The target is a PilZ domain-containing protein from Desulfoluna.

Target sequence: MEKRKHARFNSTNLLSYACVNAENTVVQQGMGKTLDVSEGGILLETHVPIDPSHRVQLDIGFRDDVVEMTGDVAYTRTGETGRSESGIRFGEHSEKDHEVLLKFIEGFQKV

Starting antibody Fv, numbered sequentially along each chain: VH: EVQLVESGGGLVQPGGSLRLSCAASGFTVSDYWMHWVRQAPGKGLEWVASIYTSDGRTSYADSVKGRFTISADTSKNTAYLQMNSLRAEDTAVYYCARDMGDVFYIALDYWGQGTLVTVSS VL: DIQMTQSPSSLSASVGDRVTITCRASQSISNEVAWYQQKPGKAPKLLIYSTSTLQSGVPSRFSGSRSGTDFTLTISSLQPEDFATYYCQQGYYSGNLRLTFGQGTKVEIK

Modelled complex:
């Protein structure tokens, strides 16, 4: 069975995010729920809609390793729960950061 | 069922204008990135423009930027391509296509039949 | 822009043959390549997205794979209806959404 089709909440799904404007100023921040994630991006559920004109900084962590991933908003929509969902595509990042992302993905996919 | 129907193609002189329409059914245009892709006779596929009507973002290929405008009318569930200052190299079949709407994947899951634009004296 | 260099430009094959088509990206990308089939006079049809995931209704003889920046479409046993032109496509963000197609591979009857 597809694990994500029946995903359950757990603490590994929560992450910190910040939205940054063109002047590099944080204009929104909070915690979001990871609904899905891949090497190229993340689907994030938030209580407050994310303005698609802003860059999104995400703290991606696995155990003691935390890296900041920055991405652009591909999609914004209202999810089935009525909360905001934002599809965020990761920008260029270092090999070291990518390794942490891969471990985060692996941990997210385990049930 | 998802359907996309292009219209508005035809013969036009260089420097002229045309407006293409893409009438969508079976889905709401504002929920998806919509794309125009063209194909010159005997040639490959070339991306032209994209729009996400929910927030109004647009993107254009360098070859058409400043001359073409992509837009949409959500009340008619229709996307448009306004083509100005047309050149002979704009001669192509113009396809309208829907992005599959997946945050991770950029792929065009439904295409219209295409409409032919011929730019010739 | 990221360039997608597709090879070969054309190939001749017989029914039952294994056919391999390759696209090379000009820089490192994730698993975000799609493949399309186009028959003469028709619109392209999505076959594969995310490098290896088959679109609904696409026969299992089609498969996709990646090695580094090389992405491959394979038809394990060519059927008469598979004679067509195939395109790879990559999309990415650089301030805004961008799409790039390979130049196409025409698969012809030997």

All structures here are computed, and each edit's effect is inferred from how a model rates the predicted interface, with nothing measured.

Round 1 makes heavy F104G+Y105F and light Y93F. In CDR-H3, heavy F104 lies across target D36, V37, S38, G41 and I42, with a backbone hydrogen bond to R89, which heavy Y105 only grazes. Light Y93 rests against target D72, A74 and R89.

The modelled interface improves, and this becomes the working design. Both new phenylalanines keep their predecessors' contacts, while heavy G104 merely brushes target G40 and R89. The antibody shifts: heavy V103 meets target G41, heavy S54 bonds to the target T76 backbone, and light E32 loses its salt bridge to R89. Glycine may let the loop settle differently, though no edit is tested alone.

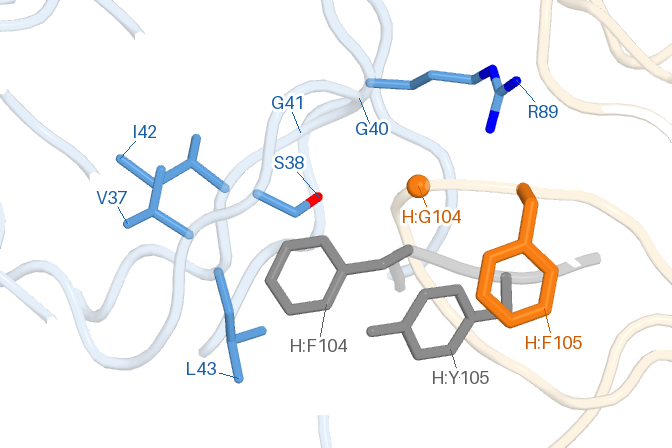
Heavy F104G+Y105F near target G41, I42 and R89, with old side chains gray, new ones orange and target residues blue. Throughout, dashed lines are the polar contacts of just the one model drawn; some don't hold up in repeat predictions, and the text doesn't count them.

Round 2 tries heavy W33I+R57K and light E32A. Heavy W33 hydrogen-bonds to the backbone of target A74. Heavy R57 bonds to the backbones of target V73 and A74 and leans on P52, while light E32 skims target R89.

Predicted binding is far worse, so the edits are dropped. The model cannot place the antibody reliably. Isoleucine lacks tryptophan's ring NH and lysine lacks arginine's forked tip, so lost backbone bonds are a plausible cause.

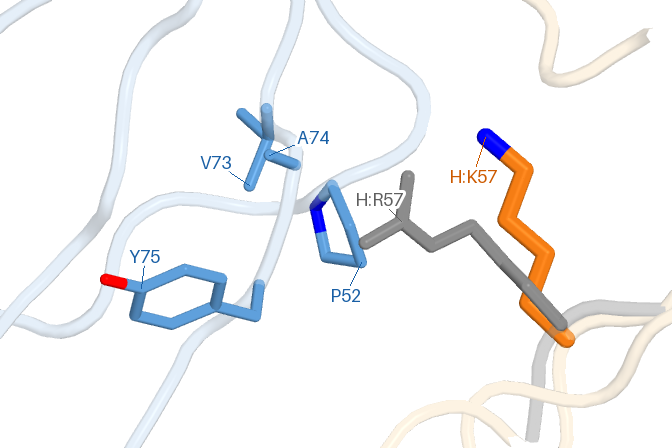
Heavy R57K, overlaid on the earlier pose, beside target P52, V73 and A74.

Round 3 is light N31D, in CDR-L1, where the asparagine touches and hydrogen-bonds to target R89.

The variant is less likely to bind, by the model, and is set aside. Its position on the target is uncertain. An acid beside arginine sounds attractive, so the contacts offer no clear explanation.

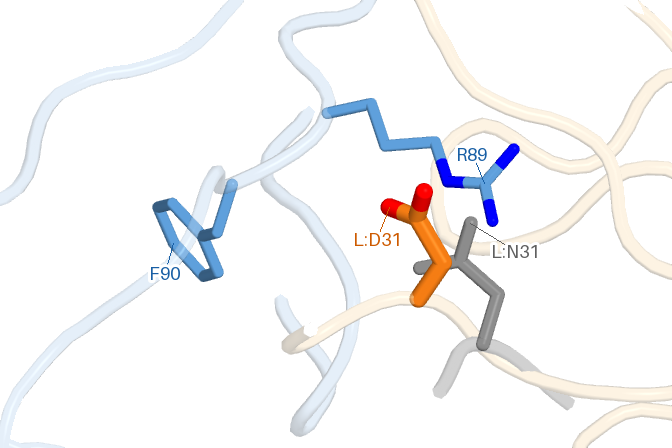
Light N31D beside target R89 and F90.

Round 4 makes heavy R57H, changing only the CDR-H2 arginine that reaches target P52, V73 and A74.

The modelled interface deteriorates sharply, leaving no dependable pose, and R57 stays. Histidine is shorter and usually neutral, and probably cannot span the same backbone carbonyls. This isolated loss also suggests that R57K contributed in round 2.

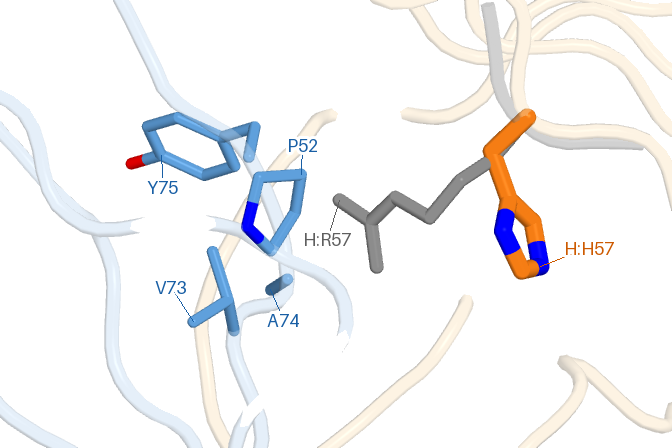
Heavy R57H, overlaid on the earlier pose, near target P52, V73 and A74.

Round 5 combines heavy Y52F+G104F with light F93Y. Heavy Y52 lies against target Y75 and hydrogen-bonds to the T76 backbone. Heavy G104 brushes target G40 and R89, and light F93 covers D72, A74 and R89.

The model expects much worse binding and finds no convincing placement, so the working design stands. Two edits restore starting residues, while Y52F removes the hydroxyl that can bond to T76. Either kind of change could be responsible.

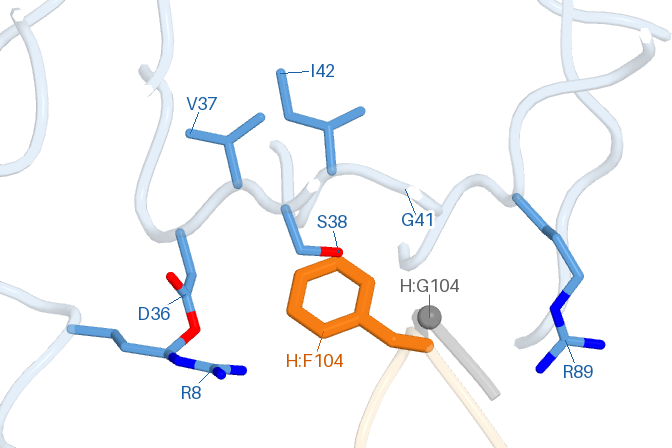
Heavy G104F near target D36, V37, S38, G41 and I42.

Round 6 brings heavy D102S and light E32D+N96G. Heavy D102 grazes target Y75, light E32 grazes target R89, and light N96 has no consistent contact.

This variant is far more likely to bind, by the model, and takes over as the working design. Light D32 forms a salt bridge with target R89, while heavy S102 and light G96 touch little or nothing. The heavy S54 bond to target T76 and a heavy V103 contact with Y75 disappear. The shorter acid may meet R89 at a better angle, but the gain belongs to all three edits together.

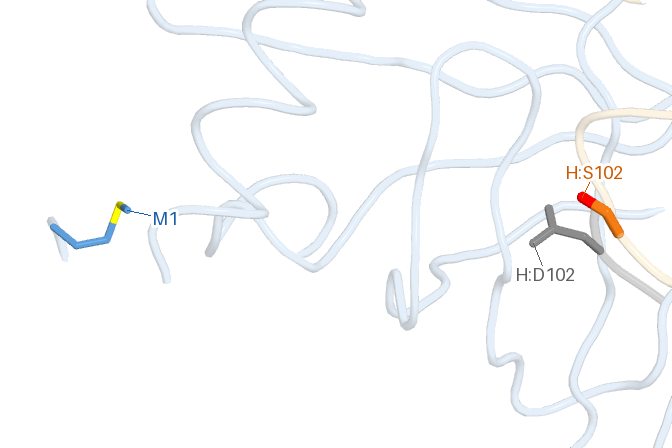
Heavy D102S with target M1.

Round 7 tests heavy D55Q+G101A and light F93R. Heavy D55 sits against target P52, heavy G101 skims target Y75, and light F93 covers target D72, A74 and R89.

Predicted binding falls steeply, and none of the edits is kept. No trustworthy pose emerges. An arginine at light 93 would put positive charge beside target R89, a possible cause that is hard to separate from the other edits.

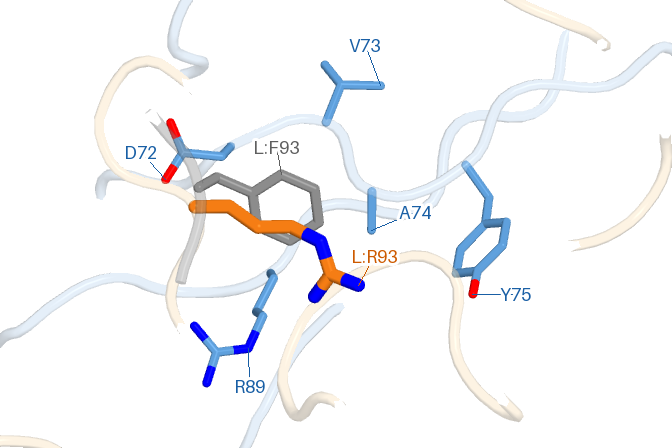
Light F93R, overlaid on the earlier pose, near target D72, A74 and R89.

Round 8 makes heavy D31L+W33V+D55N. Heavy D31 just reaches target Y75, heavy W33 presses on Y75 and bonds to the A74 backbone, and heavy D55 meets target P52.

The modelled interface deteriorates badly, and the variant is discarded. Heavy L31 and V33 make only glancing contact, while N55 touches target S53 and bonds to D72. In the shifted pose, heavy Y52 trades target Y75 and T76 for D72, and heavy R57 leaves P52 as heavy S54 moves onto it. Losing the tryptophan may have unseated its neighbours.

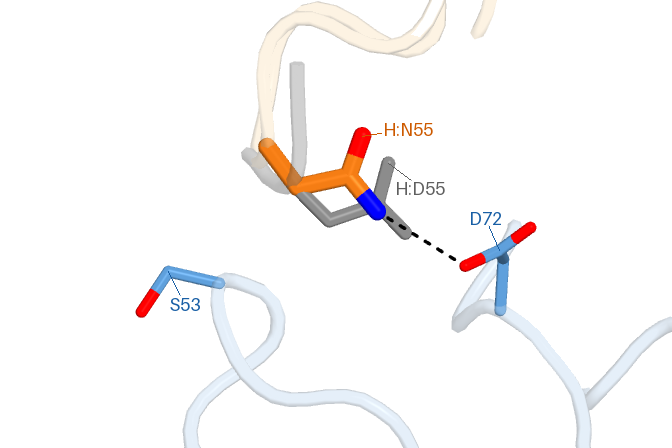
Heavy D55N near target S53 and D72, with the old binder overlaid on the new pose.

Round 9 tries heavy D55E+I106R and light S28P. Heavy D55 touches target P52, heavy I106 lies along target R89, and light S28 brushes target E92.

The antibody is predicted to bind much worse, with no settled pose, so the working design is unchanged. Arginine at heavy 106 could repel target R89, although the longer acid or the rigid proline may also matter.

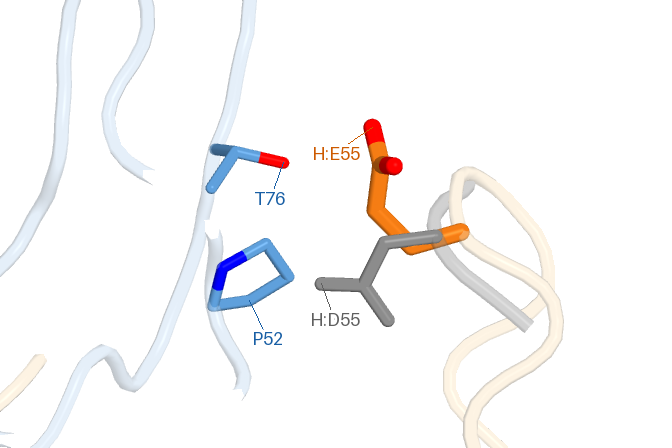
Heavy D55E, overlaid on the earlier pose, near target P52 and T76.

Round 10 pairs heavy D55G with light Y92V+F93K. Heavy D55 contacts target P52, light Y92 skims target R89, and light F93 spans D72, A74 and R89.

By the model, binding becomes far less likely, and these edits are left behind. The placement is unreliable. As in round 7, positive charge near R89 is a suspect, but both rounds also replace heavy D55.

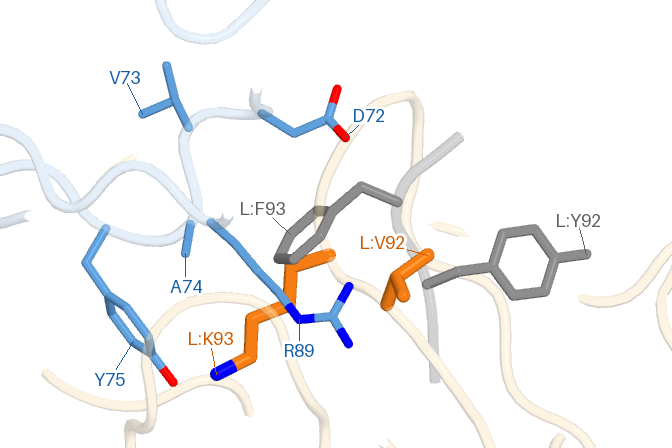
Light Y92V+F93K, overlaid on the earlier pose, near target D72, A74 and R89.

Round 11 is heavy I106T, changing the CDR-H3 isoleucine that lies along target R89.

The modelled interface improves, and the edit joins the working design. Heavy T106 hydrogen-bonds to R89, and the backbones of heavy S102, V103 and F105 now do too. Threonine keeps a branched shape but is smaller and carries a hydroxyl, which probably lets the loop gather around the arginine's charged tip.

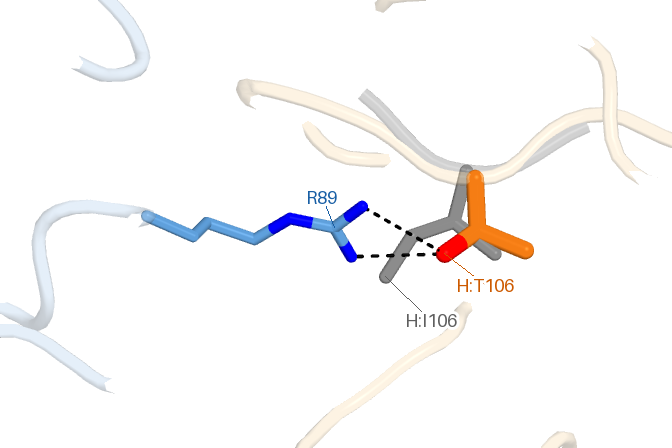
Heavy I106T beside target R89.

Round 12 makes heavy W33F+Y52S+R57A. The original three bond to the target backbone from V73 to T76 and rest against P52 and Y75.

Predicted binding is much poorer, and the originals stay. The model offers no credible pose. Phenylalanine and alanine have no side-chain hydrogen-bond donors, and serine is probably too short to stand in for tyrosine.

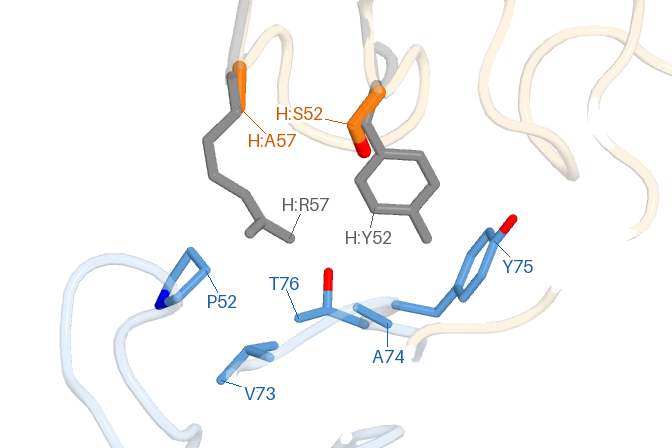
Heavy Y52S+R57A, overlaid on the earlier pose, near target P52 and V73 to T76.

Round 13 tests heavy Y52F+V103T+T106I. Heavy Y52 engages target Y75 and T76. Heavy V103 nestles against target G41, G87 and I88, and both its backbone and heavy T106 bond to R89.

The modelled interface deteriorates greatly, with no clear pose, and the variant is dropped. It undoes round 11, again removes the Y52 hydroxyl and makes a greasy contact polar. Any of these could contribute.

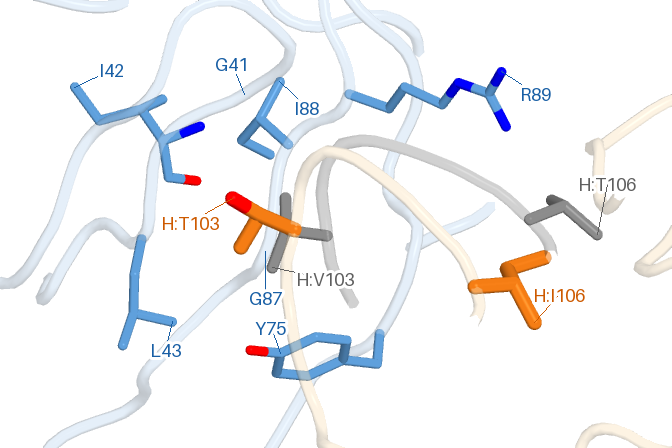
Heavy V103T+T106I near target G41, G87, I88 and R89.

Round 14 combines heavy V103A+G104L with light L97S. Heavy V103 fits against target G41, G87 and I88, heavy G104 skims G40, G41 and R89, and light L97 grazes R89.

The model predicts far worse binding, so the working design holds. Heavy A103 keeps only the backbone bond to R89, light S97 loses contact, and heavy L104 covers the patch F104 once did. The antibody shifts, bringing light S30, N31 and R66 to target E39 while heavy R57 leaves P52. Bulk at heavy 104 may displace the antibody despite adding contacts.

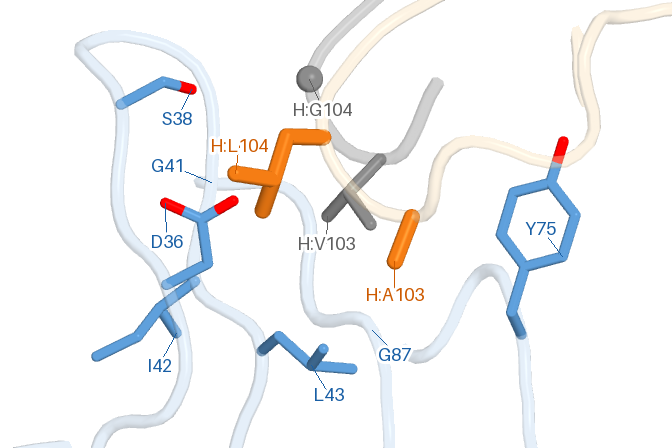
Heavy V103A+G104L near target D36, S38, G41, I42 and G87.

Round 15 makes heavy D31N+V103L and light D32E. Heavy D31 brushes target Y75, heavy V103 meets target G41, G87, I88 and R89, and light D32 by now has no stable contact.

The variant is predicted to bind worse and is not kept. Heavy L103 retains G41, G87 and the R89 bond but swaps I88 for I42 and L43. Heavy N31 and light E32 behave like their predecessors. Leucine may fit less neatly, though the contacts leave the cause unclear.

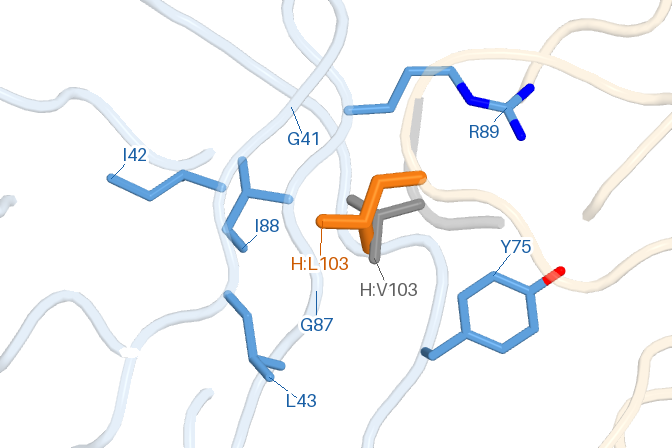
Heavy V103L near target G41, I42, L43, G87 and I88.

The best design comes from round 11 and carries heavy D102S+F104G+Y105F+I106T and light E32D+Y93F+N96G. It has a confidently modelled interface and is predicted to bind far better than the start.

Final design: VH: EVQLVESGGGLVQPGGSLRLSCAASGFTVSDYWMHWVRQAPGKGLEWVASIYTSDGRTSYADSVKGRFTISADTSKNTAYLQMNSLRAEDTAVYYCARDMGSVGFTALDYWGQGTLVTVSS VL: DIQMTQSPSSLSASVGDRVTITCRASQSISNDVAWYQQKPGKAPKLLIYSTSTLQSGVPSRFSGSRSGTDFTLTISSLQPEDFATYYCQQGYFSGGLRLTFGQGTKVEIK

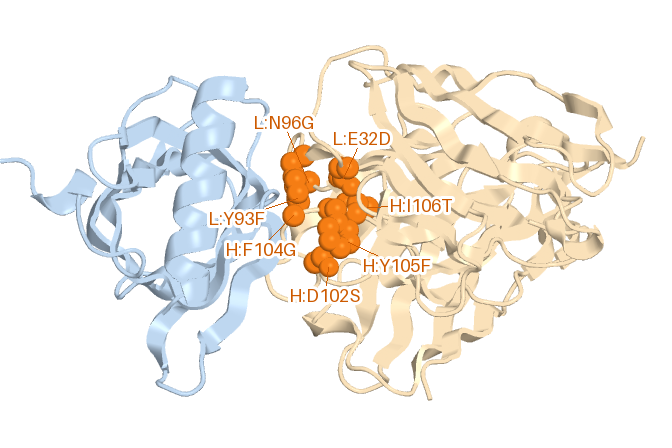
The final complex, with the target pale blue, the antibody pale orange and side chains that differ from the start as orange spheres.

The predictions favor a binder that holds two features of this target. The first is the strand from V73 to T76, where heavy W33, Y52 and R57 offer hydrogen bonds to the backbone, the two aromatics flank Y75, and heavy R57 and D55 meet P52. Every variant that changes these four fares far worse, though only R57 is tested alone.

The second is target R89, best served in the model by a small hydroxyl side chain at heavy 106, the CDR-H3 backbone and an aromatic ring at light 93. Beside it, the predictions favor valine at heavy 103 and glycine at heavy 104, and they prefer asparagine to aspartate at light 31. On the evidence of combined edits, they argue against positive charge near R89, bulk at heavy 104 and removing the groups that bond to the target's strand.